# Substitutions in a minibinder against a PIN domain-containing protein

The target is a PIN domain-containing protein from Cyanophyceae.

Target sequence: MKPVFADASYWIALFNRNDDLHAIAAELHRSIEAQNTRIITREMVLTEFLNFFTQAVGRTRQQAANSAMETRQYPNITVIPQTTELFDRALNLYTQRPDKQWSLTDCSSFVLMQDLEIQAALTHDKHFEQAGFQVLMRKVTD

Starting binder: MSIEKLEKYLGQKRAFAREVERIIRRKEADPDADPGQIRWHRSLLEFTQDTAREIEEEIKELKQ

Co-folded model of the target and the binder:
């Protein structure tokens, strides 16, 4: 089974209470569990996930932190650390493609996916498709 | 947000919670399952159940 990259939109859709993408995220999670698919993600992705819940009320902020800690210990998930080297390479791509609306976070994910030869991403973000990757949180409307 | 849309989200969260519970039970019965997988799914289950309760409470308030 080939590994997939997980973006923050996948985790947010899976966890967040009011998310129109929850159904597709849950279906993808079911498939991942059934196939024991390896997931590659980044510390910046977990950062974005936690930042999304910054102002959540009740226990949700603390639960998001606990879920992120458990994600870092999950055997099928590899969390790639943020490094200066990855930042510099992402910034280089960012400056090479001023014609794109790719964030620095997008660029660092693309660099990582190319390095690890990952073809598909658990994301809704069309920028991954523009960069030549398969976007798994989209239904084919053919 | 409309009550109809909240009821859709609530139904989705309740169904997902039941699915996660089934995953946990299967992993607890599997001698090869990694404890980290069980802990991760328990954290997901707790999150999902809490969000379902929040949606349920919001629907109740809107129907008052």
């Amino acid at each position: 089974m080939k590994p997939v990259f997980a973006d923050a939109s996948y985790w947010i859709a899976l966890f967040n209470r009011n998310d129109d993408l929850h159904a597709i995220a849950a279906e993808l999670h079911r498939s991942i569990e059934a196939q024991n698919t390896r997931i590659i993600t980044r510390e910046m992705v977990l950062t974005e996930f936690l930042n999304f819940f910054t102002q959540a009320v009740g226990r949700t902020r603390q639960q998001a932190a606990n879920s992120a800690m458990e994600t870092r210990q999950y055997p099928n998930i590899t969390v790639i650390p943020q490094t200066t080297e990855l930042f510099d390479r992402a910034l280089n791509l960012y400056t090479q493609r001023p014609d794109k609306q790719w964030s620095l976070t997008d660029c660092s994910s693309f660099v990582l996916m190319q390095d690890l030869e990952i073809q598909a991403a658990l994301t809704h973000d069309k920028h991954f498709e523009q960069a030549g990757f398969q976007v798994l949180m989209r239904k084919v409307t053919d | 947000m409309s009550i109809e849309k909240l009821e859709k989200y609530l139904g989705q969260k309740r169904a997902f919670a039941r699915e996660v519970e089934r995953i946990i039970r299967r992993k607890e019965a599997d001698p090869d399952a990694d404890p980290g997988q069980i802990r991760w799914h328990r954290s997901l289950l707790e999150f999902t159940q809490d969000t379902a309760r929040e949606i349920e409470e919001e629907i109740k308030e809107l129907k008052q």

All structures and binding effects here are computed, not measured.

1. Problem: How does Y9K+W40Y+S43Q compare with the starting binder, the first parent? Solution: It underperforms severely in silico and is dropped. In the parent, Tyr9 hydrogen-bonds to target Asp20, Ser43 bonds to target Ser67, and Trp40 nestles among target Trp11, Phe15, Thr71 and Tyr74. The mutant cannot be placed reliably, so contacts cannot show which substitution is responsible.

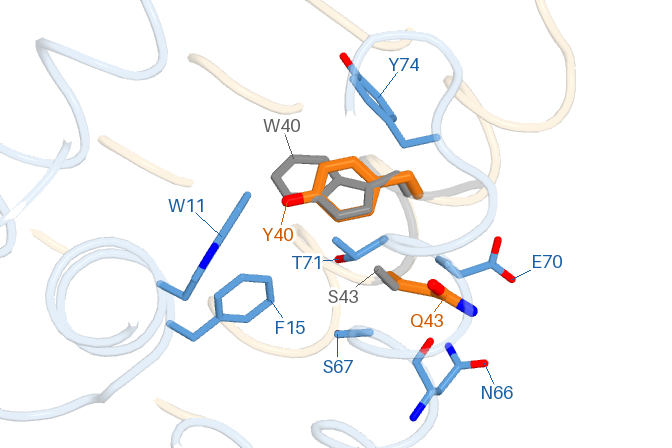
W40Y+S43Q on the parent's pose, with old side chains gray, new ones orange, and target residues including Trp11, Ser67 and Tyr74 blue. The close-ups each come from a single predicted structure, whose polar contacts are dashed; only those that persist from model to model count as bonds in the text.

2. Problem: What does Q12L+F16L do? Solution: It is computed to be about neutral, and the parent stays. Binder Leu12 rests against target His22 and Ala23, which Gln12 only grazed, while Leu16 loses the close fit of Phe16 to target Leu14, His22 and Ala26. The gain and loss may cancel.

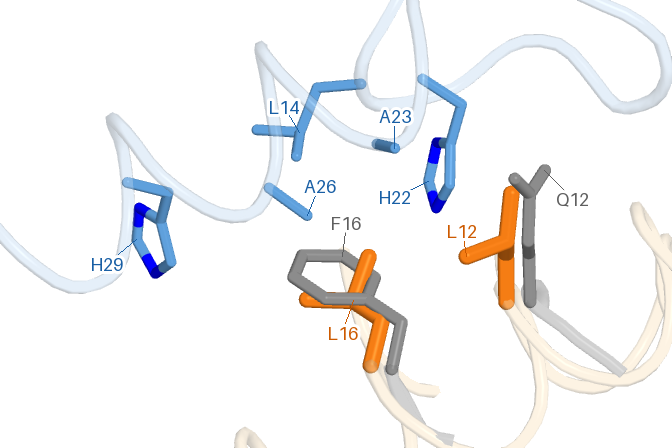
Q12L+F16L beside target Leu14, His22, Ala23 and Ala26.

3. Problem: How does K13H+W40F fare? Solution: The pair underperforms in silico and is discarded. Binder Lys13 hydrogen-bonds to the target backbone at Leu14, Phe15 and Asn16, whereas His13 bonds at target Arg17. Binder Phe40, smaller than tryptophan and lacking its NH, loses the bond to target Thr71 and contact with Trp11, Phe15 and His29. Neither effect is isolated.

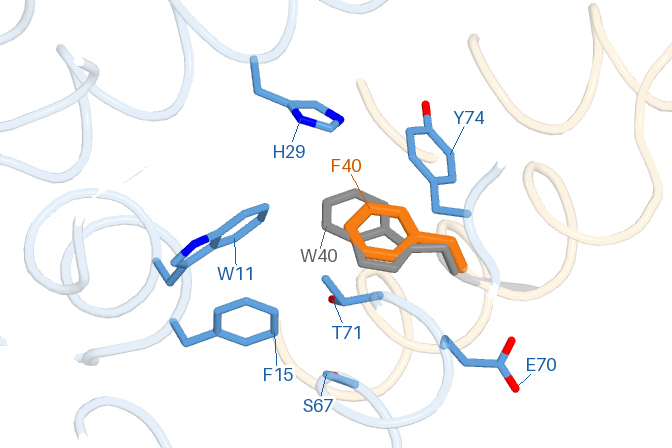
W40F among target Trp11, Phe15, His29, Thr71 and Tyr74.

4. Problem: What follows from L44Y+F47Q? Solution: The result is computed to be highly unfavorable, so the parent stands. On the binder's second helix, Leu44 covers target Leu14 and Phe15, and Phe47 fits against target Phe15, Phe53 and Ala64. More polar side chains may suit this greasy patch poorly, though the mutant has no dependable pose to inspect.

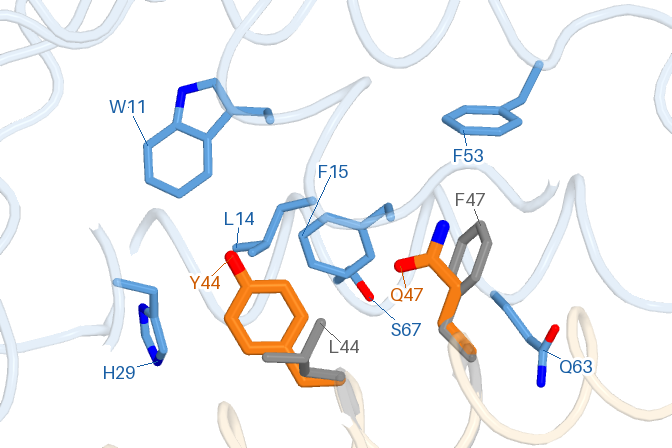
L44Y+F47Q on the parent's pose, near target Leu14, Phe15 and Phe53.

5. Problem: What is the effect of I23V+D34S? Solution: The mutant roughly ties in silico and is not adopted. Binder Ile23 and its replacement both merely brush target Glu33. In the binder's loop, Ser34 keeps little of Asp34's contact with target Pro75, suggesting that this contact matters little.

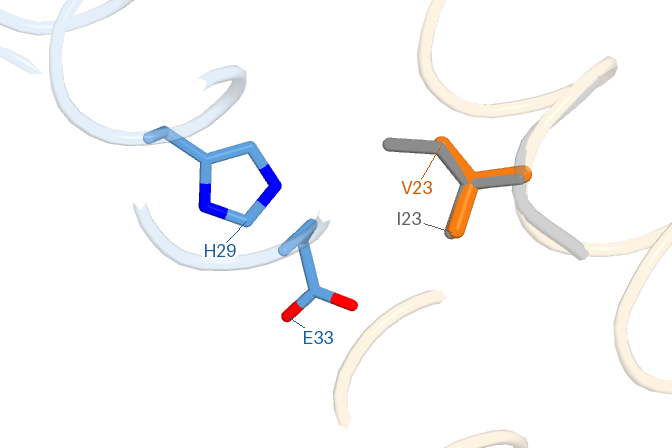
I23V beside target His29 and Glu33.

6. Problem: How does S43Q+L44M compare? Solution: It outperforms in silico and becomes the parent. The longer Gln43 keeps serine's hydrogen bond to target Ser67, bonds to the side chain and backbone of target Gln63, and lies along Asn66 and Glu70 of that helix. Binder Met44 stays on target Phe15 while trading Leu14 for His29. Glutamine's reach plausibly helps, but methionine may contribute too.

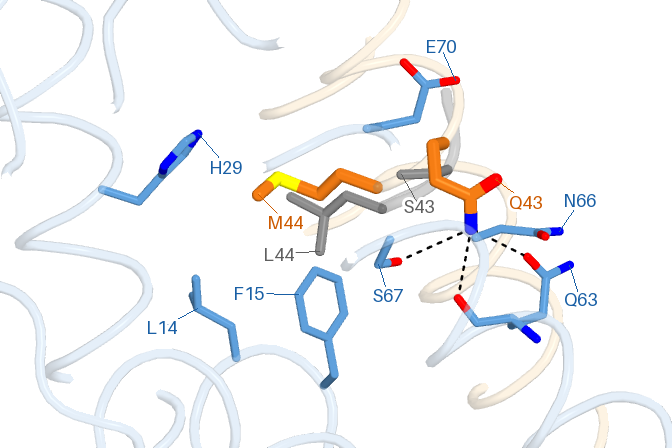
S43Q+L44M with target Phe15, His29, Gln63 and Ser67.

7. Problem: What happens with W40Y+H41N+Q43V? Solution: This mutant underperforms by a wide margin in silico and is set aside. The parent's Trp40 hydrogen-bonds to target Thr71, its His41 to target His29 and Glu33, and its Gln43 to target Gln63 and Ser67. Valine's side chain cannot form such bonds, and asparagine may fall short, but without a trustworthy pose these remain inferences.

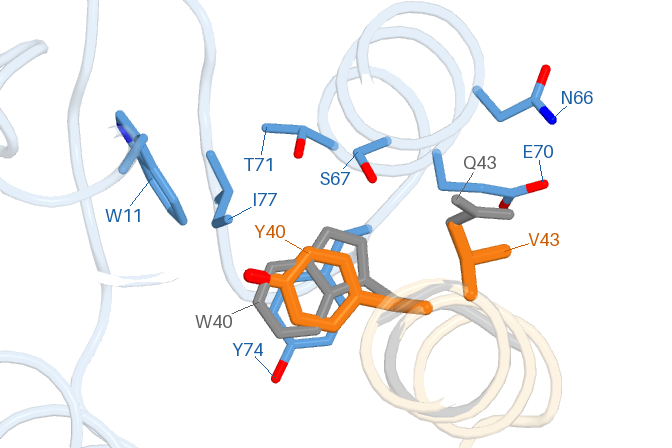
W40Y+Q43V on the parent's pose, near target Trp11, Ser67 and Thr71.

8. Problem: Where does E19D+W40F+D50E stand? Solution: It is computed to be strongly unfavorable and is dropped. In the parent, Glu19 leans on target Arg30, Trp40 bonds to target Thr71, and Asp50 pairs with target Arg59. The charges are preserved, so altered reach or the missing indole NH may matter, although no reliable complex emerges to check this.

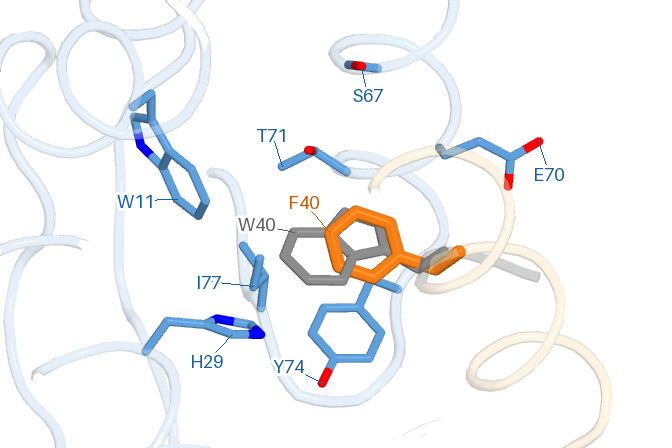
W40F on the parent's pose, among target Trp11, Thr71, Tyr74 and Ile77.

9. Problem: What does M1Y+K13N+R39Q do? Solution: It underperforms in silico, leaving the parent in place. Binder Tyr1 meets target Asn18 as methionine did. The short Asn13 loses lysine's hydrogen bonds to target Leu14, Asn16 and His22. Binder Gln39 reduces a salt bridge with target Glu70 to a hydrogen bond and releases target Gln73. Either set of losses could be responsible.

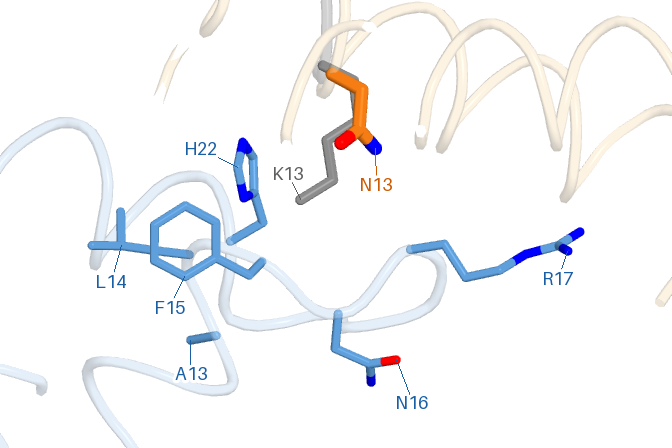
K13N beside target Leu14, Asn16, Arg17 and His22.

10. Problem: How does Q12E+K13H+T51N fare? Solution: The combination is computed to be favorable and becomes the parent. Binder Asn51 keeps threonine's contact with target Arg17 and adds a hydrogen bond to the backbone of target Phe15. Binder His13 exchanges lysine's bonds for one to the target's Arg17 backbone, while Glu12 remains peripheral. K13H also appears in the unfavorable third mutant, so the new amide is an attractive explanation, though unproven.

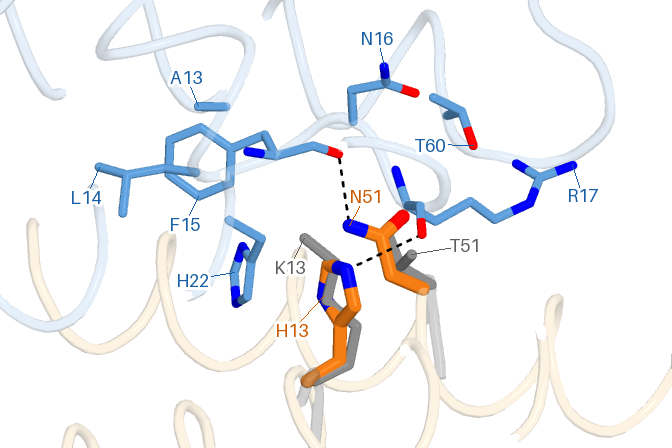
K13H+T51N with target Phe15, Arg17 and His22.

11. Problem: What follows from E19Q+E46K? Solution: In silico it underperforms badly, and the parent stays. Binder Glu19 lies against target Arg30, and Glu46 forms a salt bridge with target Arg59 and a hydrogen bond with target Gln63. Removing negative charge near one arginine and reversing it near the other probably costs attraction, though the mutant's placement is uncertain.

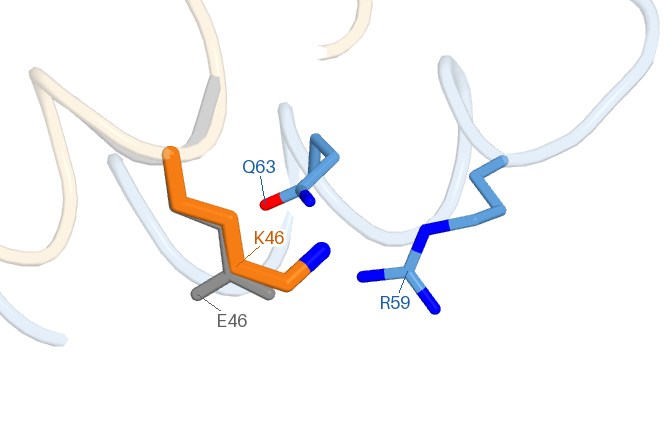
E46K on the parent's pose, beside target Arg59 and Gln63.

12. Problem: What is the effect of G36F+R39N+I55E? Solution: It is computed to be unfavorable and is not kept. Binder Phe36 gains contact with target Gln73, but Asn39 gives up arginine's bond to that residue and its salt bridge with target Glu70. Binder Glu55 touches target Arg17 as isoleucine did, without forming a salt bridge, while His13 loses hold of that arginine. These losses seem to outweigh the added ring.

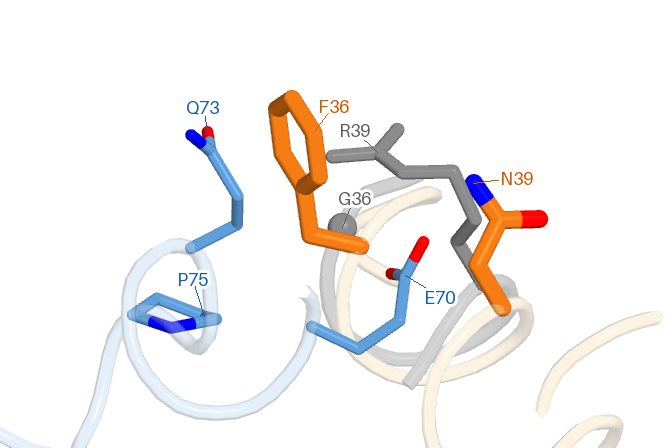
G36F+R39N near target Glu70, Gln73 and Pro75.

13. Problem: How does E12R+F47L+E58S compare? Solution: The mutant greatly underperforms in silico and is discarded. Binder Leu47 still meets target Phe15 and Gln63 but loses the ring's contacts with target Phe53, Thr60 and Ala64. Binder Gln43 also stops bonding to target Gln63. Binder positions 12 and 58 hardly engage the target before or after, making F47L the likeliest cause.

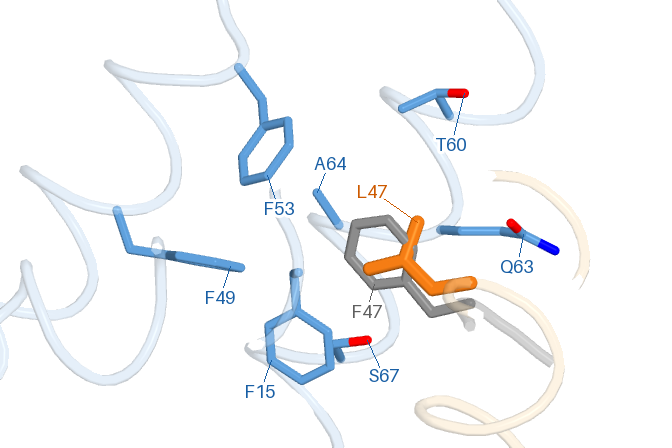
F47L among target Phe15, Phe53, Thr60, Gln63 and Ala64.

14. Problem: What happens with Y9L+K27R+E46D? Solution: Little changes in silico, and the parent is retained. Binder Arg27 and Asp46 preserve the salt bridges to target Glu33 and Arg59, respectively. Binder Leu9 still rests on target Asn18 but lacks tyrosine's hydrogen bonds to it and to target Asp20, which appear dispensable here.

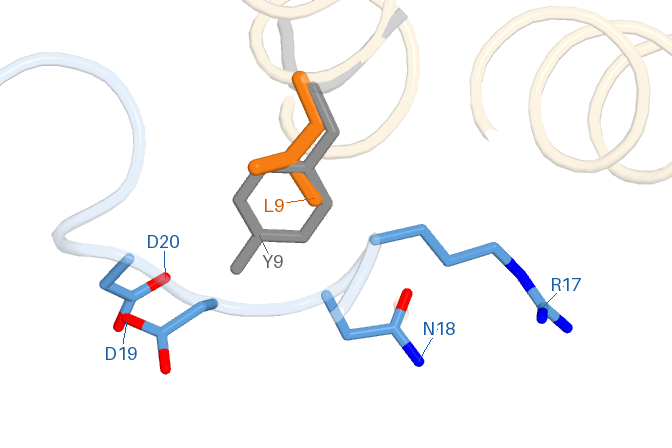
Y9L beside target Asn18, Asp19 and Asp20.

15. Problem: Where does W40I+H41L stand? Solution: Computed to be very unfavorable, it is dropped. The parent's Trp40 and His41 combine flat rings with hydrogen bonds to target Thr71, His29 and Glu33. Aliphatic side chains offer neither, suggesting that hydrophobicity alone is insufficient, although no credible arrangement is predicted for the mutant.

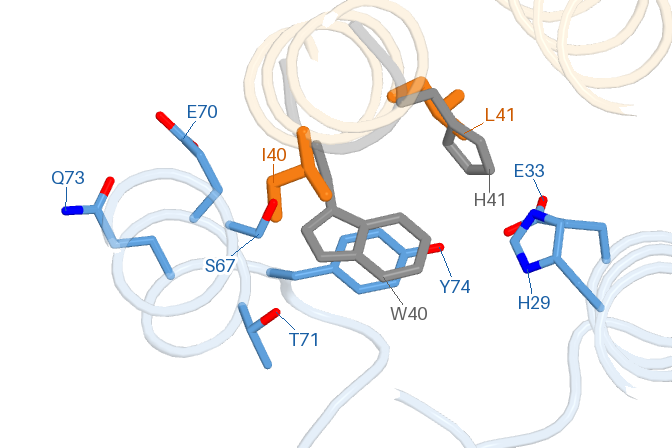
W40I+H41L on the parent's pose, near target His29, Glu33, Thr71 and Tyr74.

16. Problem: What does D34R+W40Y do? Solution: It outperforms the parent in silico and is carried forward. Binder Arg34 contacts target Pro75 as aspartate did. Binder Tyr40 hydrogen-bonds to target Trp11 instead of Thr71, and sits against target Glu70, Thr71, Tyr74 and Ile77. Neighboring binder His41 regains contact with target Tyr74. Neither substitution earns sole credit, and the poor showing of W40Y in mutants 1 and 7 may reflect its companions or the different parents.

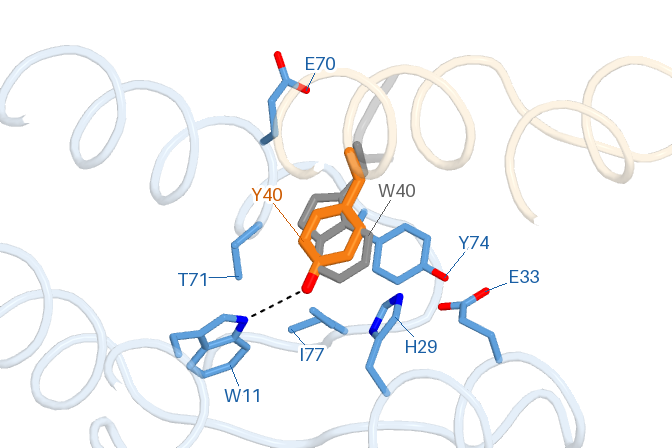
W40Y among target Trp11, Glu70, Thr71, Tyr74 and Ile77.

This last mutant is the best design overall, carrying Q12E+K13H+D34R+W40Y+S43Q+L44M+T51N. It far outperforms the starting binder in silico, and its interface is predicted with confidence.

Final binder: MSIEKLEKYLGEHRAFAREVERIIRRKEADPDARPGQIRYHRQMLEFTQDNAREIEEEIKELKQ

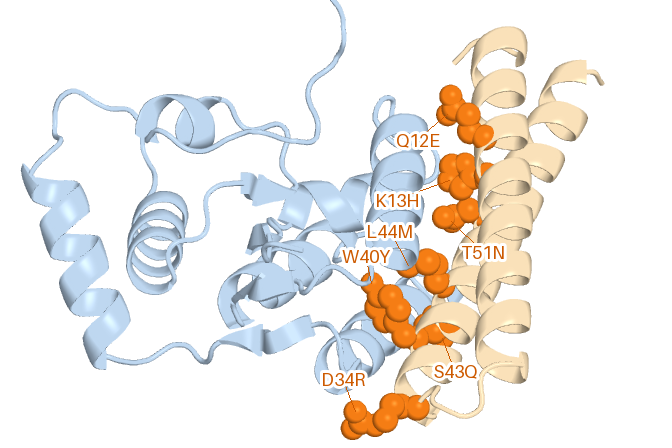
The final complex, with the target pale blue, the binder pale orange, and side chains that differ from the start as orange spheres.

The predictions favor an interface centered on the binder's second helix. Position 40 suits an aromatic ring that can hydrogen-bond, either tryptophan or, in some settings, tyrosine, with His41 beside it facing target His29 and Glu33. Binder Phe47 and a hydrophobic residue such as Met44 cover the patch around target Phe15. Amides at binder positions 43 and 51 reach target Gln63, Ser67 and the Phe15 backbone, each as part of a favorable combination.

Around this core, the predictions favor complementary charges: binder Arg39 opposite target Glu70, acids at 46 and 50 opposite target Arg59, and Glu19 near target Arg30. Lysine or histidine at binder position 13 engages the target's Arg17 loop, while positions 9, 12, 23 and 34 appear more tolerant. Judging from combined substitutions, the changes to avoid are removing the ring at 47, putting phenylalanine at 40, making 40 and 41 aliphatic, replacing Arg39 with a neutral amide, and placing a positive charge at 46.